# A nanobody against a Desulfonatronospira FlgN family protein

Target sequence: MKDGPACLDIALELGREELTHLQEANLDEAERLSLKRKDVMDRAFAAPPVQEKDEFLEKLDRLQNLQNRITASARELHATLSQELKKIRTENKRFTGYRKASTVTPMFNAKLHKKG

Starting nanobody (VHH): EVQLVESGGGLVQAGDSLRLSCTASGRILIAYDIAWFRQAPGKEREFVSVIRLLEDSTDYADSVRGRFSISADSAKNTVYLQMNSLKPEDTAVYYCAVEALRSGGGVPDPDAYDHWGQGTQVTVSS

Folding the sequences together gives this model.
């Protein structure tokens, strides 16, 4: 079984991958990575207590900083998607009439994926 | 986006060895359980071997225990199945699979795996 510090290293790798997917709006894989990172973190804390507390605590600090970046990236993406939805609903009301404009279009994800 | 690519299958004689490879992209395998399954013509898909990288543990179906060995190279994001002392009964399409979310121990359930390779044919002649 991987020890606590090794699990924290794996959680850091998962979190970096998660952040990359969020920045590319690959939400399904980002969610799967988030769930796996939680599983790996739970294993790190269930492992026997470490003798070298400084190393373990340093990795936890790095994980907290990474979590803050993930949270910020997710909030920014949510704000971007919310603004795009609002624009589309407004345009639909102007061009198609209120009674016919009720559909969310899948074009939102295409716009976010074409940044590269 | 997640892809698994198997390689290393082929036609061999009874008693020969083969090594299968499963290379992943889009997912780092060290955090997951990775399994080999096989399916012979007219039969159901059956478990062959699993490697649980977080637990540093491996397991095998009784029919292959002692003959097959599963291992991983995390730097290459690759899992291997070394198959020794092959028998005609080992003839099958071999698939690698990676779990979506670890479901715990016990007999590996194919439904716990969310991504599968295309399969590689292993044929063992008498």
């Amino acid at each position: 079984m991987k020890d606590g510090p090794a699990c924290l290293d794996i959680a850091l790798e998962l979190g970096r991958e998660e952040l990359t997917h969020l920045q590319e709006a690959n939400l399904d894989e980002a969610e799967r990575l988030s769930l796996k990172r939680k599983d790996v973190m739970d294993r790190a804390f269930a492992a026997p207590p470490v003798q070298e507390k400084d190393e373990f605590l340093e990795k936890l600090d790095r994980l907290q900083n990474l979590q803050n970046r993930i949270t910020a990236s997710a909030r920014e993406l949510h704000a971007t998607l919310s603004q795009e939805l609002k624009k589309i609903r407004t345009e639909n009301k102007r061009f198609t009439g209120y009674r016919k404009a009720s559909t969310v279009t899948p074009m939102f994800n295409a716009k976010l994926h074409k940044k590269g | 986006e997640v892809q698994l690519v198997e390689s290393g299958g082929g036609l061999v004689q009874a008693g020969d060895s083969l090594r299968l490879s499963c290379t992943a992209s889009g997912r780092i395998l060290i955090a997951y359980d990775i399994a080999w399954f096989r399916q012979a013509p007219g039969k159901e898909r059956e478990f062959v071997s699993v490697i649980r990288l977080l637990e540093d543990s491996t397991d095998y179906a009784d029919s292959v225990r002692g003959r097959f060995s599963i291992s991983a190279d995390s730097a290459k994001n690759t899992v291997y199945l070394q198959m020794n002392s092959l028998k005609p009964e080992d003839t099958a399409v071999y698939y690698c699979a990676v779990e979506a979310l670890r479901s715990g121990g016990g007999v590996p359930d194919p439904d716990a795996y969310d991504h599968w390779g295309q399969g590689t044919q292993v044929t063992v002649s008498s």

Residues are numbered sequentially along each chain, not by an antibody scheme. All structures were predicted, and each outcome came from comparing computed interfaces rather than from measurement.

The site comprised a helical surface and the target's N-terminal residues, M1 and K2. The starting binder's CDR1 lay against the hydrophobic target residues I10 and L14, while CDR2 formed backbone hydrogen bonds with the N-terminus and touched target V40 and R43. Salt bridges joined binder R27, E55, D56 and E99 to target E29, R43, K2 and K36, respectively.

## D114->W

D114->W, in CDR3, scored below the starting design. The aspartate had only grazed target R32, and the variant could not be placed reliably on the target. So faint a contact did little to explain the loss.

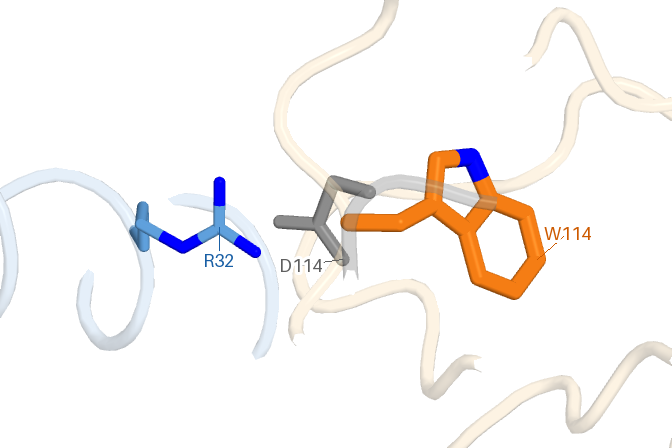
D114->W near target R32, with the old side chain gray, the new one orange and the target residue blue. Throughout, dashed lines are the polar contacts of just the one model drawn; the description keeps to bonds found in a majority of the models.

## A31->G/R102->N

A31->G/R102->N underperformed the start in silico. In CDR1, A31 had touched target L14 and K36 and hydrogen-bonded to K36 through its backbone, whereas R102 in CDR3 had no steady partner. The new binding mode was uncertain. Glycine may have removed useful packing and loosened the loop, but neither substitution was tested alone.

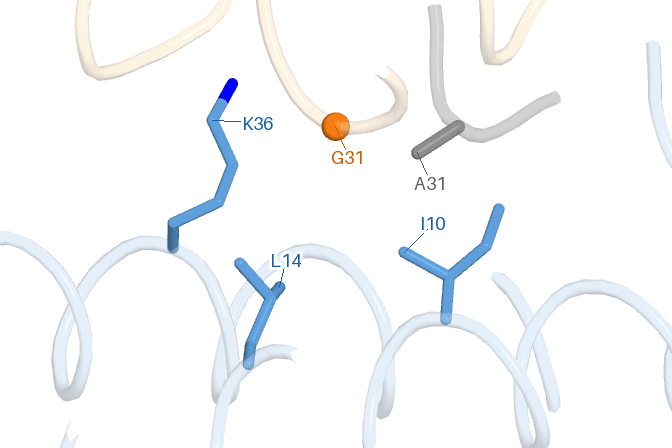
A31->G beside target I10, L14 and K36.

## D56->I

With D56->I in CDR2, the design scored below the start. Isoleucine could not reproduce the aspartate's salt bridge to target K2, a plausible reason why no dependable complex emerged.

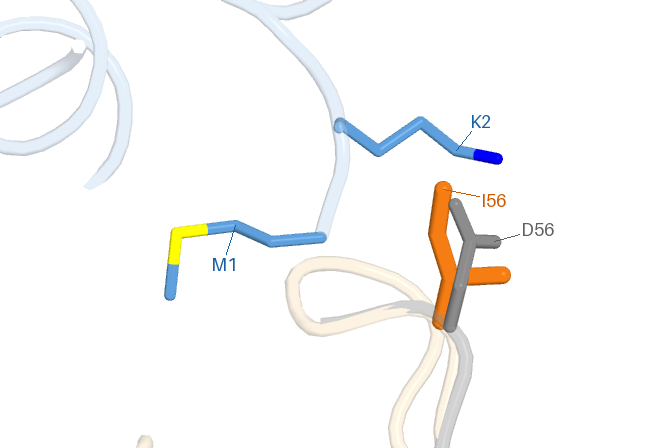
D56->I laid onto the earlier pose, with target M1 and K2.

## A31->W

A31->W underperformed the starting design in silico. It put the largest side chain where alanine had nestled against target L14 and K36, and the binder's placement became unclear. The space was probably too tight for an indole ring.

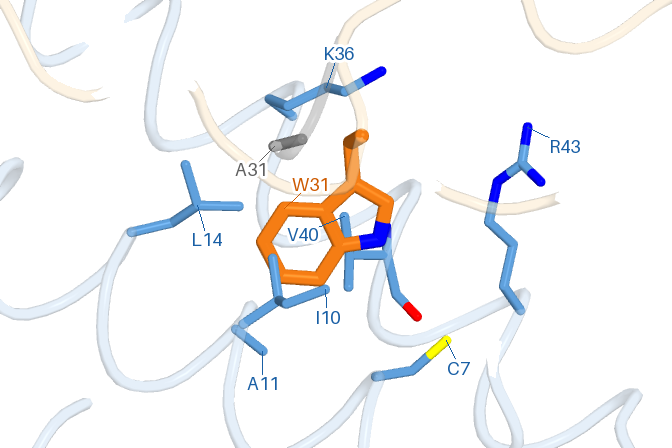
A31->W laid onto the earlier pose, among target residues including I10, L14, K36 and V40.

## I28->K

The CDR1 substitution I28->K scored below the start. Isoleucine had rested against target E13 and L14. Although lysine could in principle pair with the glutamate, no trustworthy pose was found. Its charged, flexible chain may have been a poor cover for the leucine.

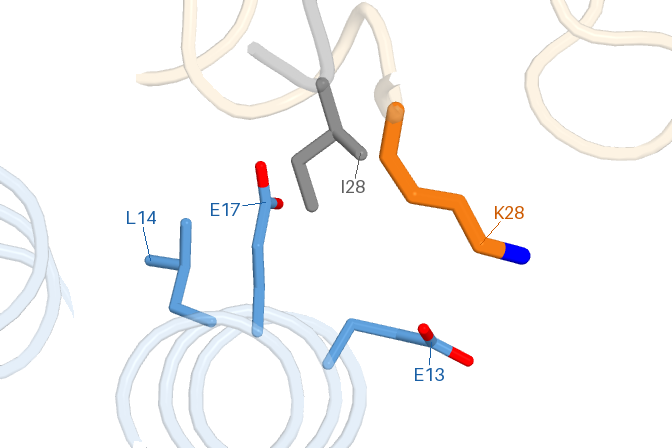
I28->K with target E13, L14 and E17.

## D56->Y

D56->Y also underperformed the start in silico, and its docking was unresolved. Tyrosine can form hydrogen bonds but, like isoleucine, is uncharged. Both results suggested that target K2 favored an acidic partner.

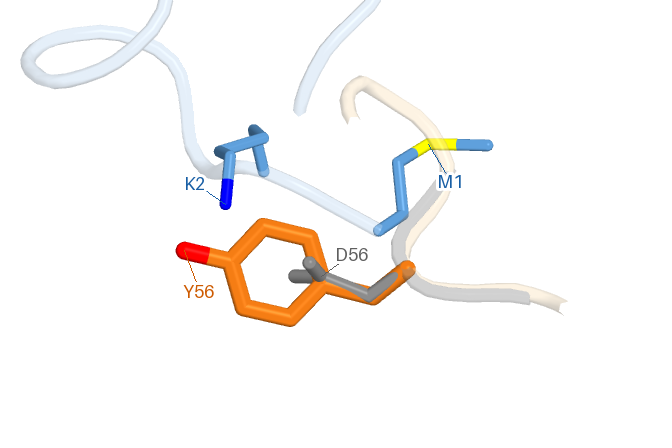
D56->Y superimposed on the earlier pose, beside target M1 and K2.

## E99->W/D114->E

The CDR3 pair E99->W/D114->E scored below the starting design. Tryptophan removed the carboxylate that had paired with target K36, while glutamate preserved the charge near target R32. Losing the salt bridge seemed the likelier cause, though the substitutions were not separated and the new contacts were uncertain.

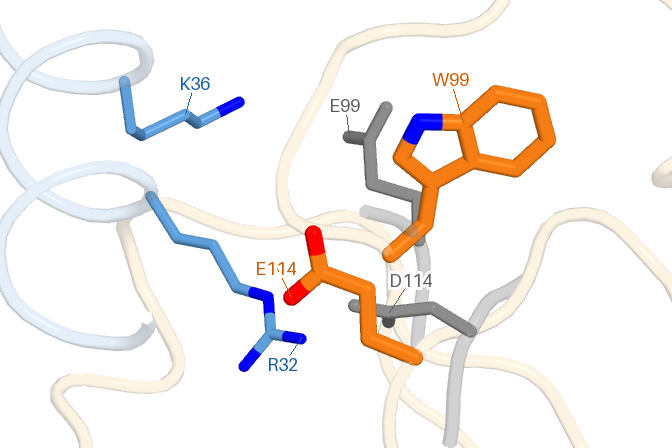
E99->W/D114->E with target R32 and K36.

## L53->G/L101->F

L53->G/L101->F outperformed the start in silico and became the best design so far. In CDR2, position 53 only brushed target K2 before and after. In CDR3, L101 had lacked a lasting contact, but F101 reached target L35. Elsewhere, the backbone of binder G26 gained a hydrogen bond to target H21, and binder A31 lost its packing against target K36. An aromatic ring meeting leucine offered a reasonable hydrophobic explanation, although the glycine may also have contributed.

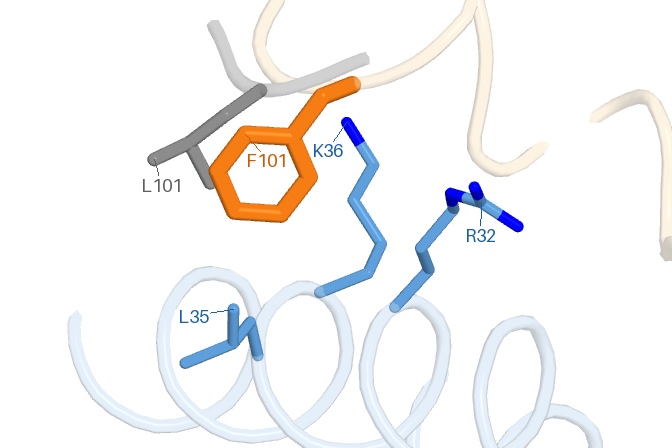
L101->F with target R32, L35 and K36.

## G26->S/L54->V

G26->S/L54->V scored below the best design so far. The backbone of G26 in CDR1 had bonded to target H21. L54 in CDR2 had paired its backbone with that of target K2 and leaned on target I10, V40 and R43. The variant had no reliable pose. Valine may have been too short, or serine may have restricted a backbone shape available to glycine.

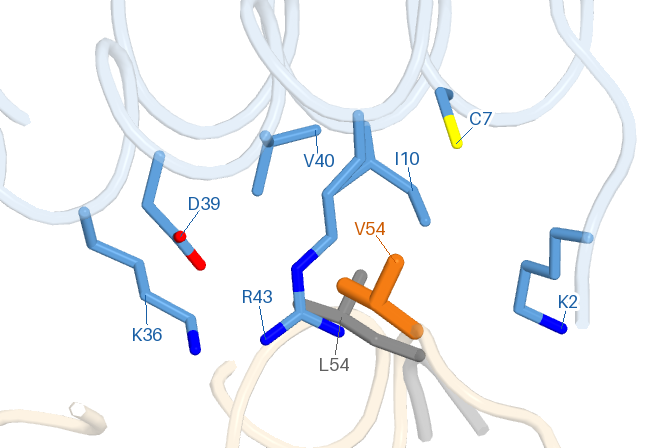
L54->V among target residues including K2, I10, V40 and R43.

## I28->H/L54->Y

I28->H/L54->Y scored far below the best design so far. Both substitutions replaced aliphatic side chains with more polar rings, one against target E13 and L14, the other against target I10, V40 and R43. Poor fit at either patch could have been responsible, but the complex was too uncertain to tell.

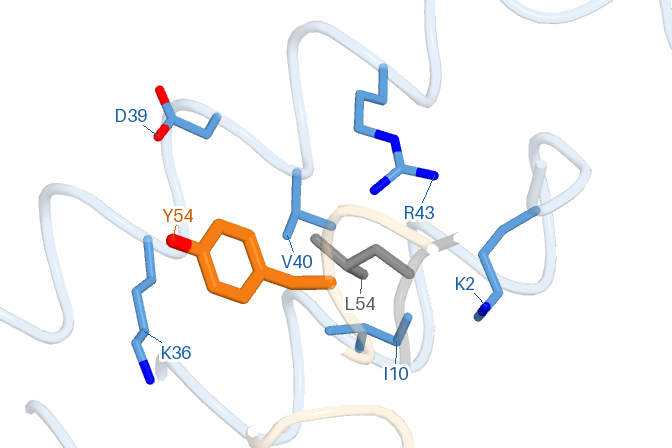
L54->Y with nearby target residues, including I10, D39, V40 and R43.

## G105->A/P108->Y

G105->A/P108->Y outperformed the best design so far in silico, and both substitutions were carried forward. Neither CDR3 position made steady contact with the target, before or after. However, binder D56 gained packing against target K2, and binder F101 against target K36. An indirect effect on loop shape was possible, but the contacts did not establish a cause.

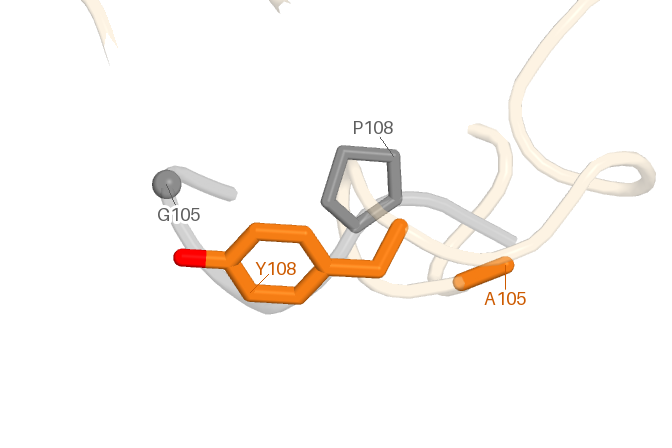
G105->A/P108->Y with the old binder laid onto the new pose and no target residue near enough to draw.

## E55->D

E55->D, in CDR2, underperformed the best design so far by a wide margin in silico. Aspartate retained both the backbone hydrogen bond to target M1 and the salt bridge to target R43. Binder D56 gained contact with M1, while binder R27 lost its packing against target E29. These modest changes did not account for so large a drop, although a shorter side chain might have strained the pairing with R43.

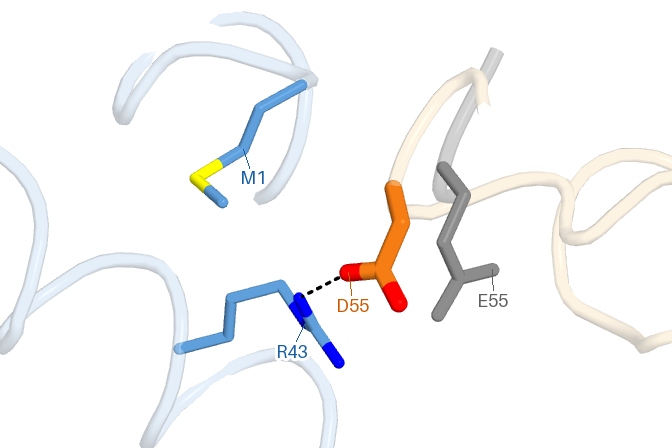
E55->D with target M1 and R43.

## A31->Q/D56->Y

The design carrying A31->Q/D56->Y scored far below the best design so far and could not be positioned with confidence. Glutamine added bulk where alanine had met target L14 and K36, and tyrosine removed the charge that paired with target K2. Both changes echoed earlier losses, so both may have mattered.

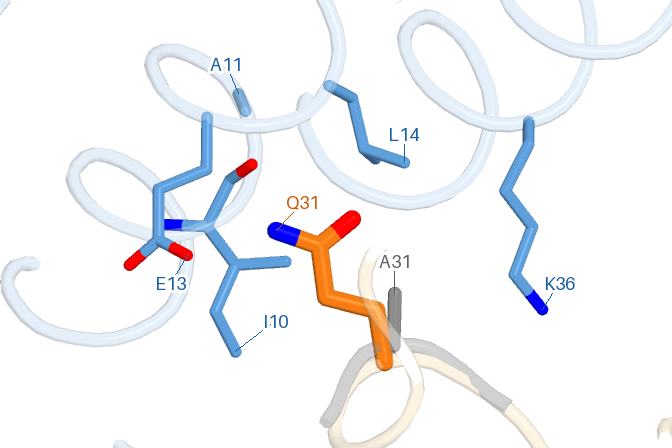
A31->Q laid onto the earlier pose, near target residues including I10, L14 and K36.

## G26->E/F101->I

G26->E/F101->I scored below the best design so far. I101 maintained contact with target L35 and K36. The backbone of G26 had by now bonded to target E17 and H21, whereas E26 lost these bonds and brought a like charge near E17.

Binder R27 switched its salt bridge from target E29 to E13, and binder V2 also left E29. New contacts from binder E1 to target E29 and binder A31 to target K36 did not compensate. Repulsion may have rearranged CDR1, though a cost from losing the phenyl ring could not be excluded.

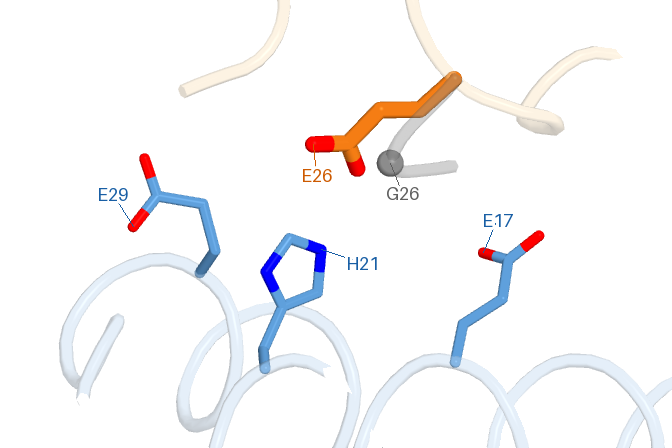
G26->E with target E17, H21 and E29.

## L29->I/G53->L

In silico, L29->I/G53->L underperformed the best design so far. Position 29 in CDR1 remained without a steady partner. The restored L53 made a backbone hydrogen bond to target K2, and binder D56 bonded to the backbone of target M1. In exchange, binder G26 lost its bond to target E17, and binder L54 and D56 lost packing against target V40 and K2, respectively. The added hydrogen bonds apparently did not offset a poorer fit.

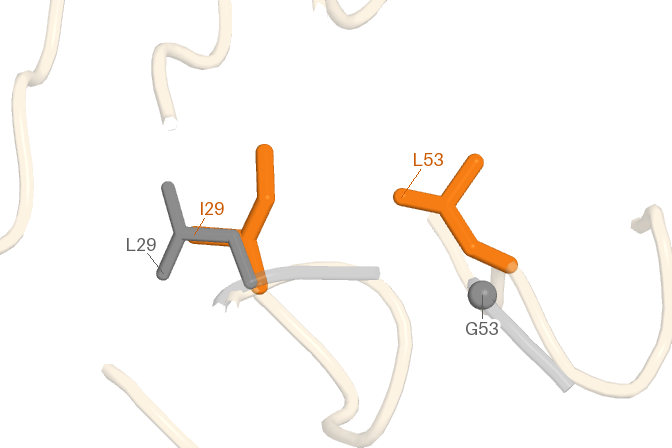
L29->I/G53->L, with no target residue close enough to draw.

## I28->P

I28->P scored far above the best design so far and was retained. Proline preserved the contacts with target E13 and L14 and extended them to E17. Binder G26 gave up its hydrogen bond to E17, while binder D56 settled against target M1. Unlike lysine or histidine, proline offered a compact nonpolar ring that also restricts the backbone, and it may have held CDR1 in a shape suited to the helix.

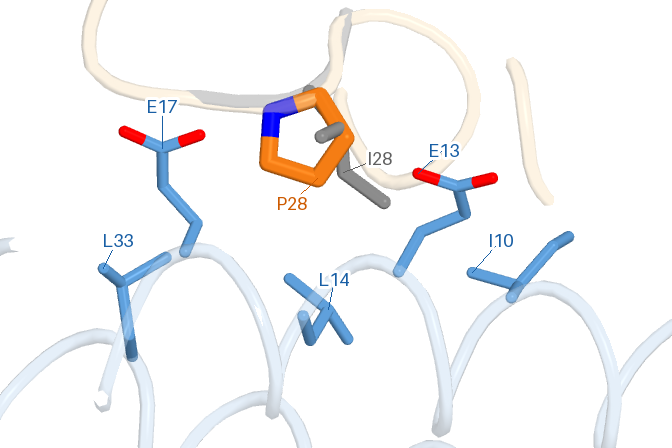
I28->P with target I10, E13, L14, E17 and L33.

## I30->Y/R102->W

I30->Y/R102->W greatly underperformed the best design so far in silico. I30 in CDR1 had fitted against target K2 and I10, while binder R102 had no persistent contact. No convincing arrangement was predicted for the variant. Crowding by tyrosine was a plausible cause, but the tryptophan's share remained unknown.

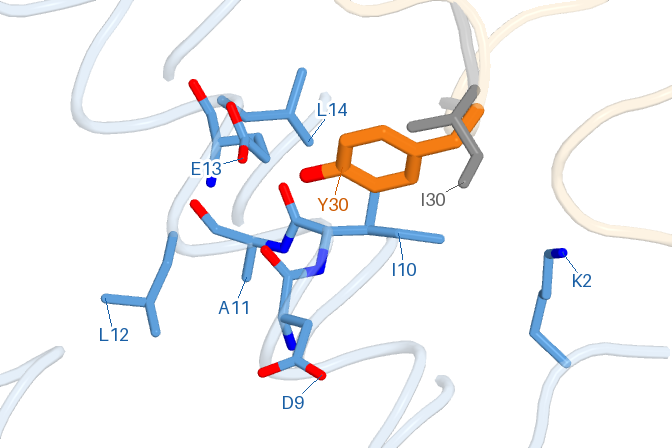
I30->Y laid onto the earlier pose, with target residues including K2, I10, E13 and L14.

## The final design

The best design overall combined I28->P/L53->G/L101->F/G105->A/P108->Y. It scored far above the start, and its interface was predicted with confidence.

Final sequence: EVQLVESGGGLVQAGDSLRLSCTASGRPLIAYDIAWFRQAPGKEREFVSVIRGLEDSTDYADSVRGRFSISADSAKNTVYLQMNSLKPEDTAVYYCAVEAFRSGAGVYDPDAYDHWGQGTQVTVSS

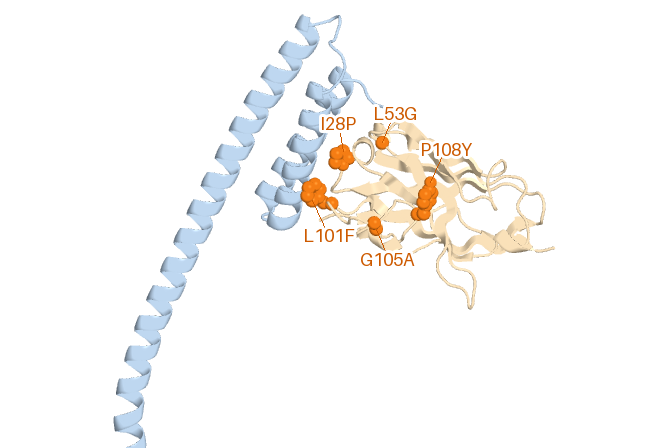
The final complex, with the target pale blue, the binder pale orange and the side chains changed from the start as orange spheres.

## What the predictions favored

Along the target helix bearing I10, E13, L14 and E17, the predictions favored compact, nonpolar CDR1 residues. Binder P28 gave the clearest single gain, alongside an aliphatic I30 and a small A31. Binder G26 offered its backbone to target H21, Y32 covered target L14 and K36, and R27 paired with target E29, though Y32 and R27 were never varied.

In CDR2, the preferred binder placed L54 against target I10, V40 and R43, followed by two acids: glutamate, rather than aspartate, at 55 for target R43, and aspartate at 56 for target K2. CDR3 supplied the acidic E99 for target K36 and the hydrophobic F101 for target L35. Support for binder G53, F101, A105 and Y108 came only from paired substitutions.

The predictions argued against bulk at binder position 31, lysine at 28, tryptophan at 114, shortening E55 and neutralizing D56. Paired substitutions also cautioned, less firmly, against aromatic rings at binder positions 30, 54 and 99, and against an acid at 26 facing target E17.